A minibinder for a PVC-group nucleotidyltransferase

The surface that the binder covers spans a set of strands, the helices beside them and several loops, and it mixes hydrophobic side chains with charged ones. The target is a nucleotidyltransferase from the PVC group, possibly one domain of it, and the binder is a helical protein of 68 residues. Every structure and binding outcome here comes from computation rather than experiment.

Target sequence: MRSDSISYIFDVAGNQLPHAGVDFLMIGGHAVNYYGFSRATIDVDFIVAAEDMGTVRTVMKEAGFSNISQSENVVFFNKPGTPVRVDFLQVDADTIRALLSDAHAVEYGGSTIKVPSLNDLISMKLFALKNGTAERWEKDFPDIAHLAAENNLDPEQDLKPLCERFADEGIYSKLAARIKELDHD

Starting binder sequence: MESLLEIYKEAKKNGDSVEEIIEAAKEYINEFPEDYDDDGDDDDEYDYRRDRDSLFLAAMILLFQAAR

Predicted starting complex, target first:
């Protein structure tokens, strides 16, 4: 079933990748779900250092996954008979190290997986919203607003400084208004 | 062909500003056709829009770090 497939992915990632010496973080919908915004998500998304991708391929193959396609920056896996895709976004080692410095360790059954800090997750989404296409307004904008509301962030104190650094005043104003709407339920 | 990571590393080596690196990354990503999953090849197992989204996310993570 879908939950069994995701549980197996978390078991492989949380045990076999660290055993092989791979540092990684979970991002995307599952990181958003961890911070309290439960929304549908199809795939499991990880980031890794490009230097570790060879090891990742070996671990995933031994765990029964097939590499189903790749670009030069993203590698995709699935396991036959499972509907869930696993994505590994390649970044440089300095980026992984920086995100890991404030990361939160999350337990999924007998496994531990790290996610970015809430501030880093929101900051990455703000940066993507500012610099991306209109489609990011359908994806990252609601994620940020809900994450802020679910974690009781004060728009002026907690969100505005992040918007000043990674986005702009217009984005802040729209997020603050949306958070106020969510607080009214 | 260059990767997004190679573009990022070269720009940093050249001392480009964060804004210049963002623009270079956007130009690289925009080289991918939005609808180039053509209608005549239905046995393709892939949605290239998802690949482009993943590439964009990787670029934004790298550039967030540069702006941090």
């Amino acid at each position: 079933m879908r939950s069994d497939s995701i549980s197996y992915i978390f078991d492989v990632a949380g045990n076999q990748l660290p055993h092989a010496g791979v540092d990684f973080l979970m991002i995307g919908g599952h990181a958003v779900n961890y911070y309290g915004f439960s929304r549908a998500t199809i795939d499991v998304d990880f980031i890794v250092a490009a230097e570790d991708m060879g090891t990742v391929r070996t671990v995933m193959k031994e765990a029964g996954f097939s590499n189903i396609s790749q670009s030069e920056n993203v590698v995709f896996f699935n396991k036959p008979g499972t509907p869930v895709r696993v994505d590994f976004l390649q970044v440089d080692a300095d980026t992984i190290r920086a995100l890991l410095s404030d990361a939160h360790a999350v337990e999924y059954g007998g496994s531990t997986i790290k996610v970015p800090s809430l501030n880093d997750l929101i900051s990455m989404k703000l940066f993507a919203l500012k610099n991306g296409t209109a489609e990011r307004w359908e994806k990252d904008f609601p994620d940020i607003a809900h994450l802020a509301a679910e974690n009781n962030l004060d728009p002026e104190q907690d969100l505005k400084p992040l918007c000043e650094r990674f986005a702009d005043e217009g984005i802040y104003s729209k997020l603050a208004a949306r958070i106020k709407e969510l607080d009214h339920d | 062909m260059e990767s997004l990571l190679e573009i990022y590393k070269e720009a940093k080596k050249n001392g480009d500003s964060v804004e210049e690196i963002i623009e270079a990354a956007k130009e690289y990503i925009n080289e991918f056709p939005e609808d180039y999953d053509d209608d005549g090849d239905d046995d393709d197992e892939y949605d290239y829009r998802r690949d482009r989204d993943s590439l964009f996310l990787a670029a934004m993570i790298l550039l967030f770090q540069a702006a941090r």

At the start, the binder's third helix lies across target strand residues such as F76, L89 and V91 and helical residues such as M124 and F127. Its first two helices and its loops add contacts around the edges. Each trial makes one or more substitutions in the template, meaning the best design so far, and is compared with that template.

Trial 1. R68->F appears to compromise predicted binding. The arginine is the binder's last residue, forming salt bridges with target D102 and D120 and a backbone hydrogen bond to target R165. Phenylalanine has no charge to offer those carboxylates, which may explain the loss. The variant cannot be placed on the target with confidence, so its new contacts are unknown, and the template keeps R68.

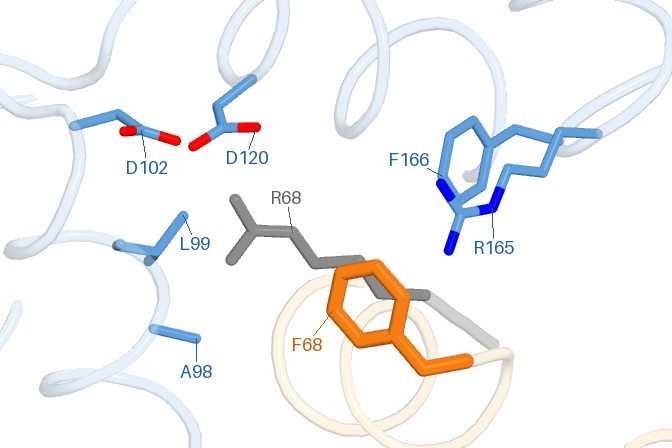
R68->F near target D102, D120 and R165, with the old side chain in gray, the new one in orange and target residues in blue. Each close-up shows one of several predicted models, with close polar atoms joined by dashes; the text follows the consensus of the predictions, so the two can differ.

Trial 2. What Y46->E/Q65->P does to modelled binding is weaken it. Binder Y46, in a loop, rests against target S69, whereas the glutamate finds no lasting partner. At position 65, in the third helix, proline still touches target T95 as glutamine does, but binder S54 loses target V74 and binder F64 loses target F127. Proline lacks the backbone NH that a helix uses for hydrogen bonding, so it may distort this segment. Either substitution could be responsible, and neither is kept.

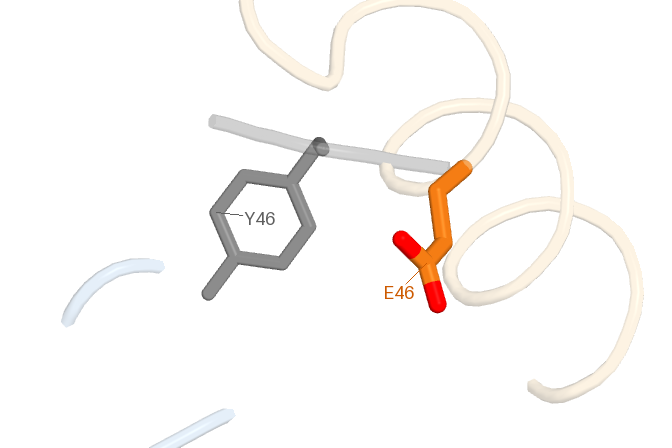
Y46->E, with the old binder laid onto the new pose and no target residue close enough to draw.

Trial 3. It would seem that S3->T leaves predicted affinity about where it was. Serine, just ahead of the binder's first helix, only grazes target N73, and threonine grazes E72 and N73. An extra methyl group probably buries too little surface at this edge to matter. The template is unchanged.

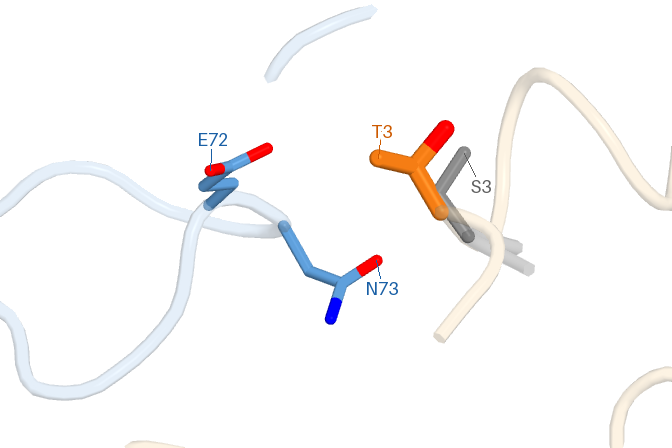
S3->T beside target E72 and N73.

Trial 4. For the S3->R/Q65->H variant, computed affinity holds steady. Arginine might be expected to pair with target E72, but it only brushes E72 and N73. Histidine preserves the glutamine's contact with target T95 and adds D94. Position 65 thus seems able to take another polar side chain, though the pair brings no clear gain and is not kept.

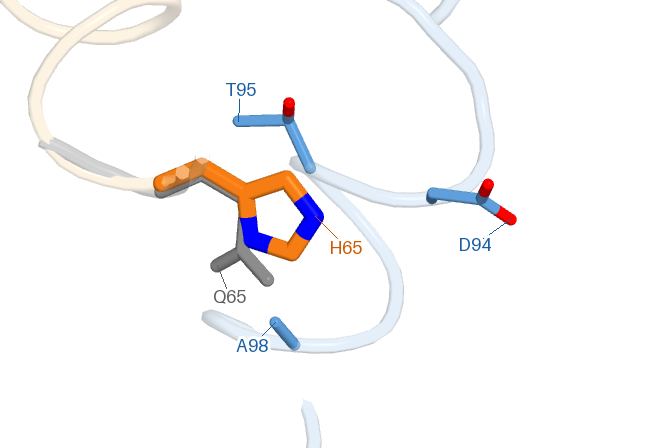
Q65->H with target D94, T95 and A98.

Trial 5. By the predictions, A58->S appears to be neutral. The alanine, in the binder's third helix, sits against target L89. Serine comes only faintly into contact with target N73, V74, L89 and Q90. Its hydroxyl can form hydrogen bonds, but the short side chain seems to find no partner here. The template retains alanine.

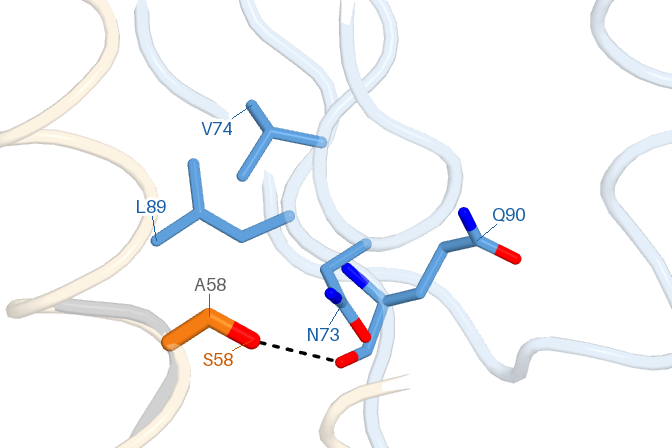
A58->S among target N73, V74, L89 and Q90.

Trial 6. What A67->M does to predicted binding is leave it much as it is. Alanine, at the end of the binder's third helix, contacts target F127, and the longer methionine reaches F166 as well. Methionine generally suits aromatic neighbours, but the added contact may be too peripheral to repay the cost of ordering a flexible side chain. It is not carried forward.

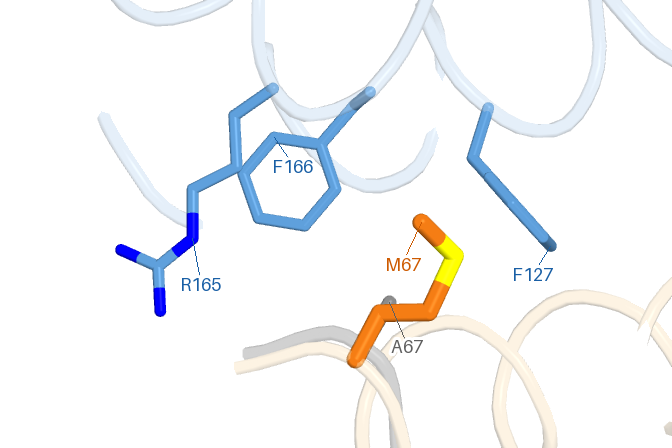
A67->M with target F127, R165 and F166.

Trial 7. It would seem that L5->D leaves modelled affinity lower. Leucine, in the binder's first helix, lies against target V91 and D92, while aspartate gives up both and merely skims target N73. Elsewhere, binder L62 loses target V91 and binder R68 loses its salt bridge with target D120. Binder D51 gains a salt bridge with target R85, and binder S54 a hydrogen bond to target D87, but these do not compensate. A carboxylate is probably a poor fit beside a valine and another acid, and L5 stays.

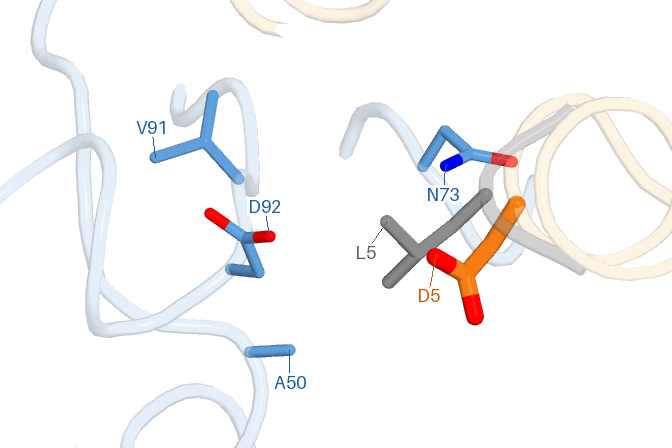
L5->D near target N73, V91 and D92.

Trial 8. For the L4->V/R50->Y variant, predicted affinity is about the same. Valine in the first helix keeps the leucine's backbone hydrogen bond to target N73 and also nestles against that residue, while binder S3 settles onto target E72. Binder R50, in a loop, has a mixed environment: it pairs with target D43 but also presses against the like-charged target R85. Tyrosine holds on to neither. Losing an attraction and a repulsion together may roughly cancel, and the template stays as it is.

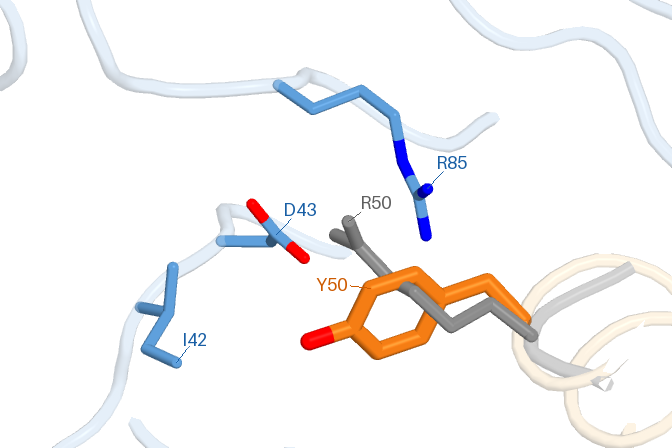
R50->Y near target I42, D43 and R85.

Trial 9. In the modelling, M1->R appears to have no real effect on binding. Neither side chain makes a persistent contact with the target, so a new charge at the binder's free end probably has little to act on. The substitution is dropped.

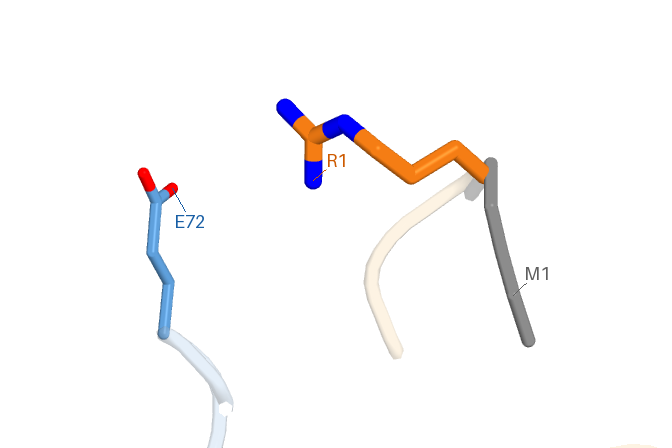
M1->R near target E72.

Trial 10. What L57->M does to computed binding is leave it essentially unchanged. Leucine, in the third helix, makes only glancing contact with target L89 and R136. Methionine fits against target A128 and R136, and binder S54 gains a hydrogen bond to target D87. These contacts do not explain why nothing is gained, and the template keeps leucine.

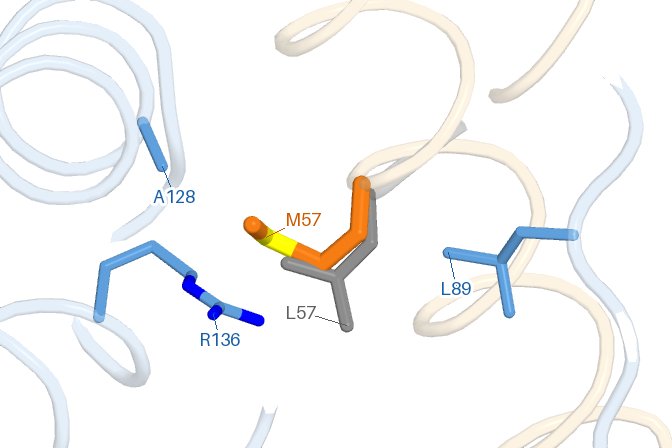
L57->M with target L89, A128 and R136.

Trial 11. It would seem that S54->K leaves predicted affinity higher. Serine, early in the binder's third helix, rests on target V74 and F76. Lysine lays its hydrocarbon stem against target F76 and L89 and forms salt bridges with target D43, D45 and D87. A long side chain with a positive tip suits an acidic cluster beside hydrophobic residues, which likely outweighs the nearby positive charge of target R85. Binder D51 also pairs with R85, while binder L5 loses target D92 and binder F64 loses target D120. This variant becomes the template.

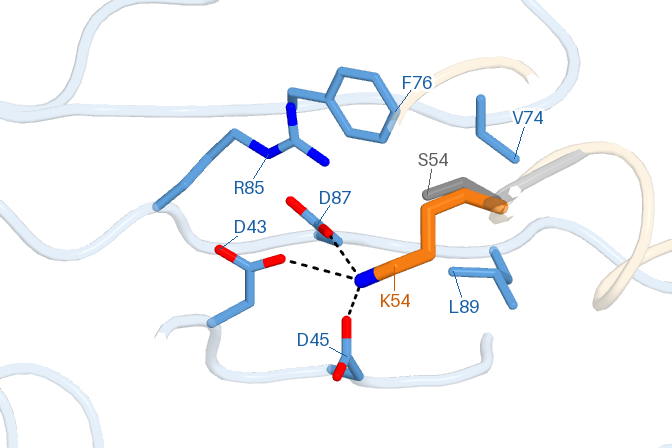
S54->K with target D43, D45, F76, R85, D87 and L89.

Trial 12. For the R50->Y/A58->Q variant, modelled affinity improves. Tyrosine again gives up the arginine's contacts with target D43 and R85, which may be affordable now that binder K54 engages D43. Glutamine keeps the alanine's contact with target L89, extends to N73 and V74, and hydrogen bonds to the backbone of Q90. It seems to have the reach that serine lacks in trial 5. Binder Y48 gains target I68, binder I61 gains target I47 while losing V91, and binder F64 regains target D120. Neither substitution is tested alone, so the credit belongs to the pair, and both enter the template.

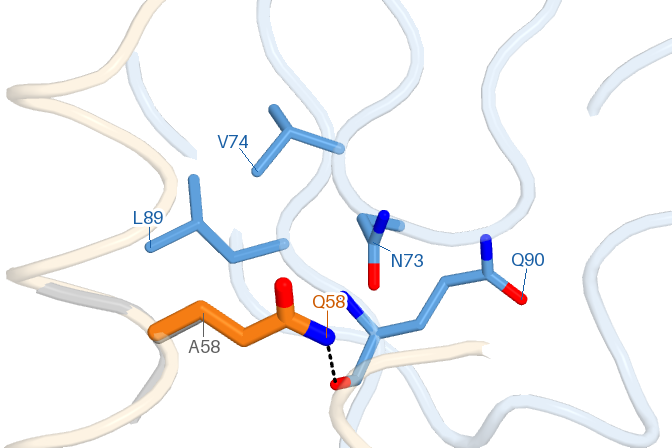
A58->Q with target N73, V74, L89 and Q90.

Trial 13. By the predictions, L63->I appears to boost binding. Both side chains sit in the third helix against target F127, and the only change elsewhere is that binder F64 loses target D120. The contacts do not account for the gain. Isoleucine branches closer to the backbone and might fit the ring or the binder's own core better, but that is conjecture. I63 joins the template.

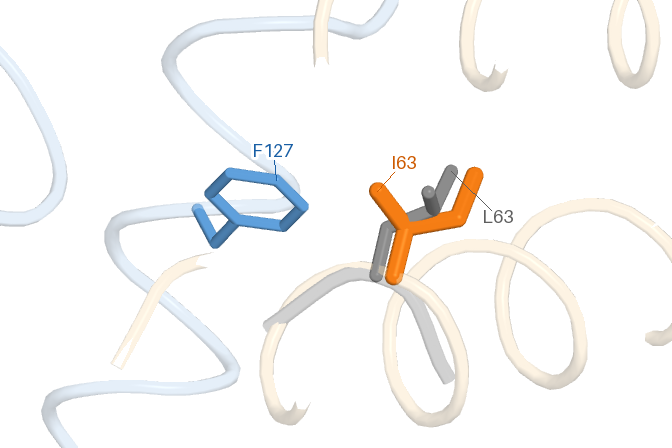
L63->I against target F127.

Trial 14. What S3->T does to predicted binding on this newer template is leave it as it is. Serine now rests against target E72, and threonine does the same. As in trial 3, the methyl group seems to add little, and serine stays.

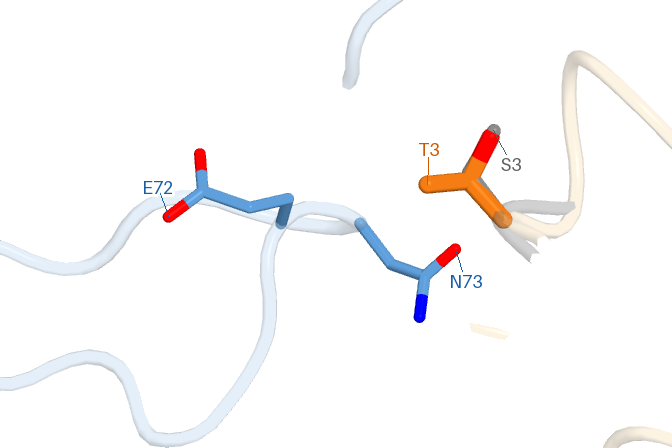
S3->T beside target E72 and N73.

Trial 15. It would seem that I61->V leaves computed affinity roughly where it was. Valine is one carbon smaller but still reaches target I47 and M124 from the third helix, and binder Q58 gains a hydrogen bond to the backbone of target V74. This hydrophobic patch apparently accepts either branched side chain. The template keeps isoleucine.

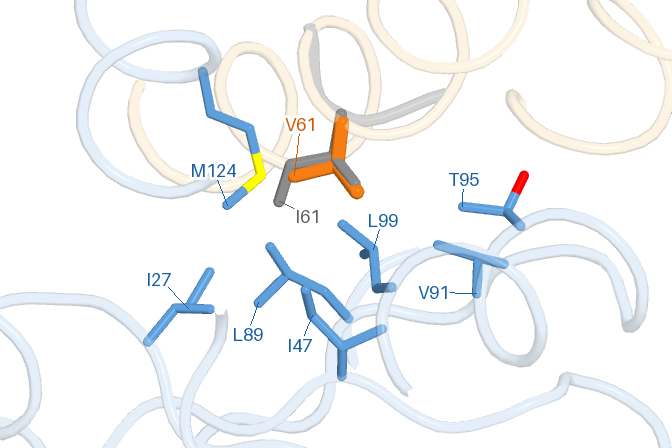
I61->V among target I47, L89, V91 and M124.

Trial 16. For the D51->L variant, predicted affinity holds steady. The aspartate, in the loop before the third helix, touches target F76 and pairs with target R85. Leucine gives up the salt bridge and lies against target S71 and F76. Binder Y48 trades target I68 for a hydrogen bond to Q70, binder Q58 bonds to the backbone of target N73, and binder A67 loses target F127. The gains and losses may balance, and D51 remains.

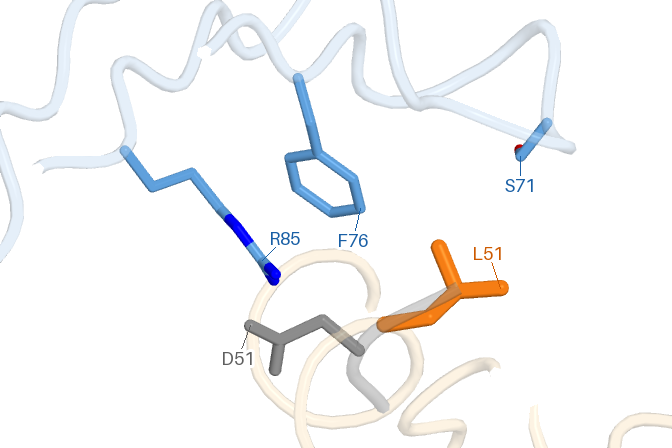
D51->L with target S71, F76 and R85.

Trial 17. In the modelling, S3->T/M60->L appears to weaken binding. Threonine keeps the contact with target E72, and leucine, in the third helix, touches target F127, A128 and N131 just as methionine does. The losses lie nearby: binder K26 no longer hydrogen bonds to the backbone of target N131, and binder F56 loses target A128 and R136. New contacts from binder K54 to target L89 and from binder Q58 to the backbone of target V74 do not make up for them. Since S3->T alone is neutral on this template, M60->L is the likely cause, perhaps because branched leucine adapts less well to this site than flexible methionine. Neither is kept.

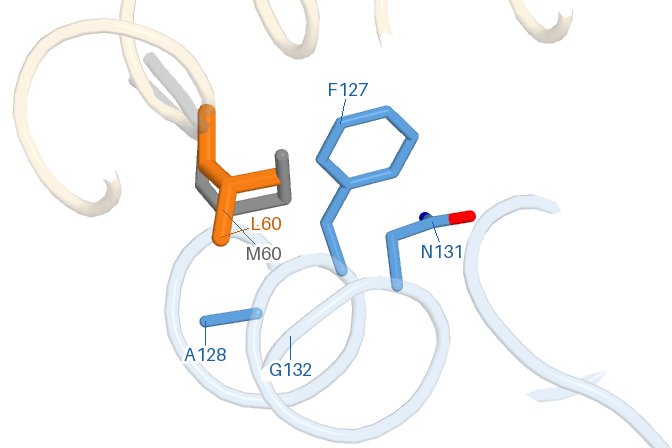
M60->L with target F127, A128, N131 and G132.

Trial 18. What F32->L/R49->E does to expected binding is leave it about level. Both positions are in binder loops. Phenylalanine only grazes target N73, and leucine makes no lasting contact. Arginine lies against target Q70, whereas glutamate only brushes S69 and Q70. Binder Y28 also stops packing against target N73, and binder Y48 loses target I68. These outlying contacts seem to contribute little, and the template is unchanged.

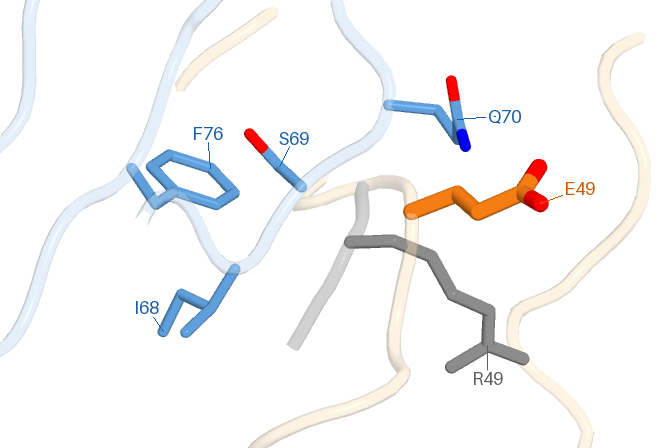
R49->E near target I68, S69 and Q70.

The best design is the template from trial 13, carrying R50->Y/S54->K/A58->Q/L63->I. It is predicted to bind far better than the starting design, and its interface is modelled with confidence.

Final binder sequence: MESLLEIYKEAKKNGDSVEEIIEAAKEYINEFPEDYDDDGDDDDEYDYRYDRDKLFLQAMILIFQAAR

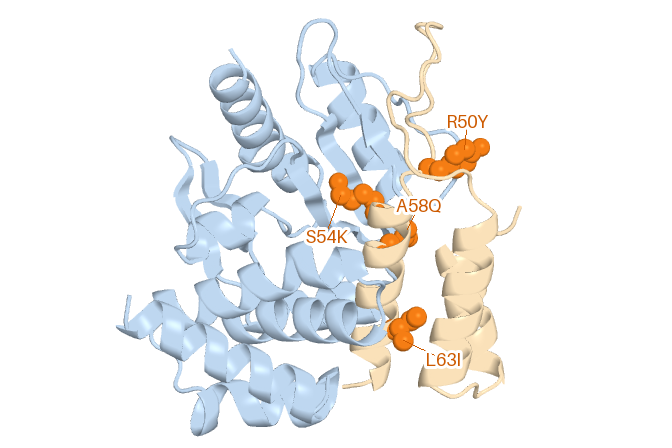
The whole final complex, with the target in pale blue, the binder in pale orange and the side chains that differ from the start as orange spheres.

The predictions favor a binder whose third helix carries the interface, with positive charge toward the target's acidic residues. That means lysine at binder position 54 for target D43, D45 and D87, and arginine at 68 for target D120. Between them, glutamine at 58 reaches the backbone of target Q90 and is favored together with tyrosine at 50.

The rest of that face is largely hydrophobic. Around target M124, F127 and A128, the predictions favor methionine at binder position 60 and isoleucine at 63, flanked by the phenylalanines at 56 and 64, which no trial changes. Either isoleucine or valine serves at 61, and leucine at 5 covers target V91. Binder positions 1, 3, 51, 57 and 67 tolerate the substitutions tried without a predicted gain. The changes to avoid are aspartate at 5, phenylalanine at 68, probably leucine at 60, and glutamate at 46 combined with proline at 65.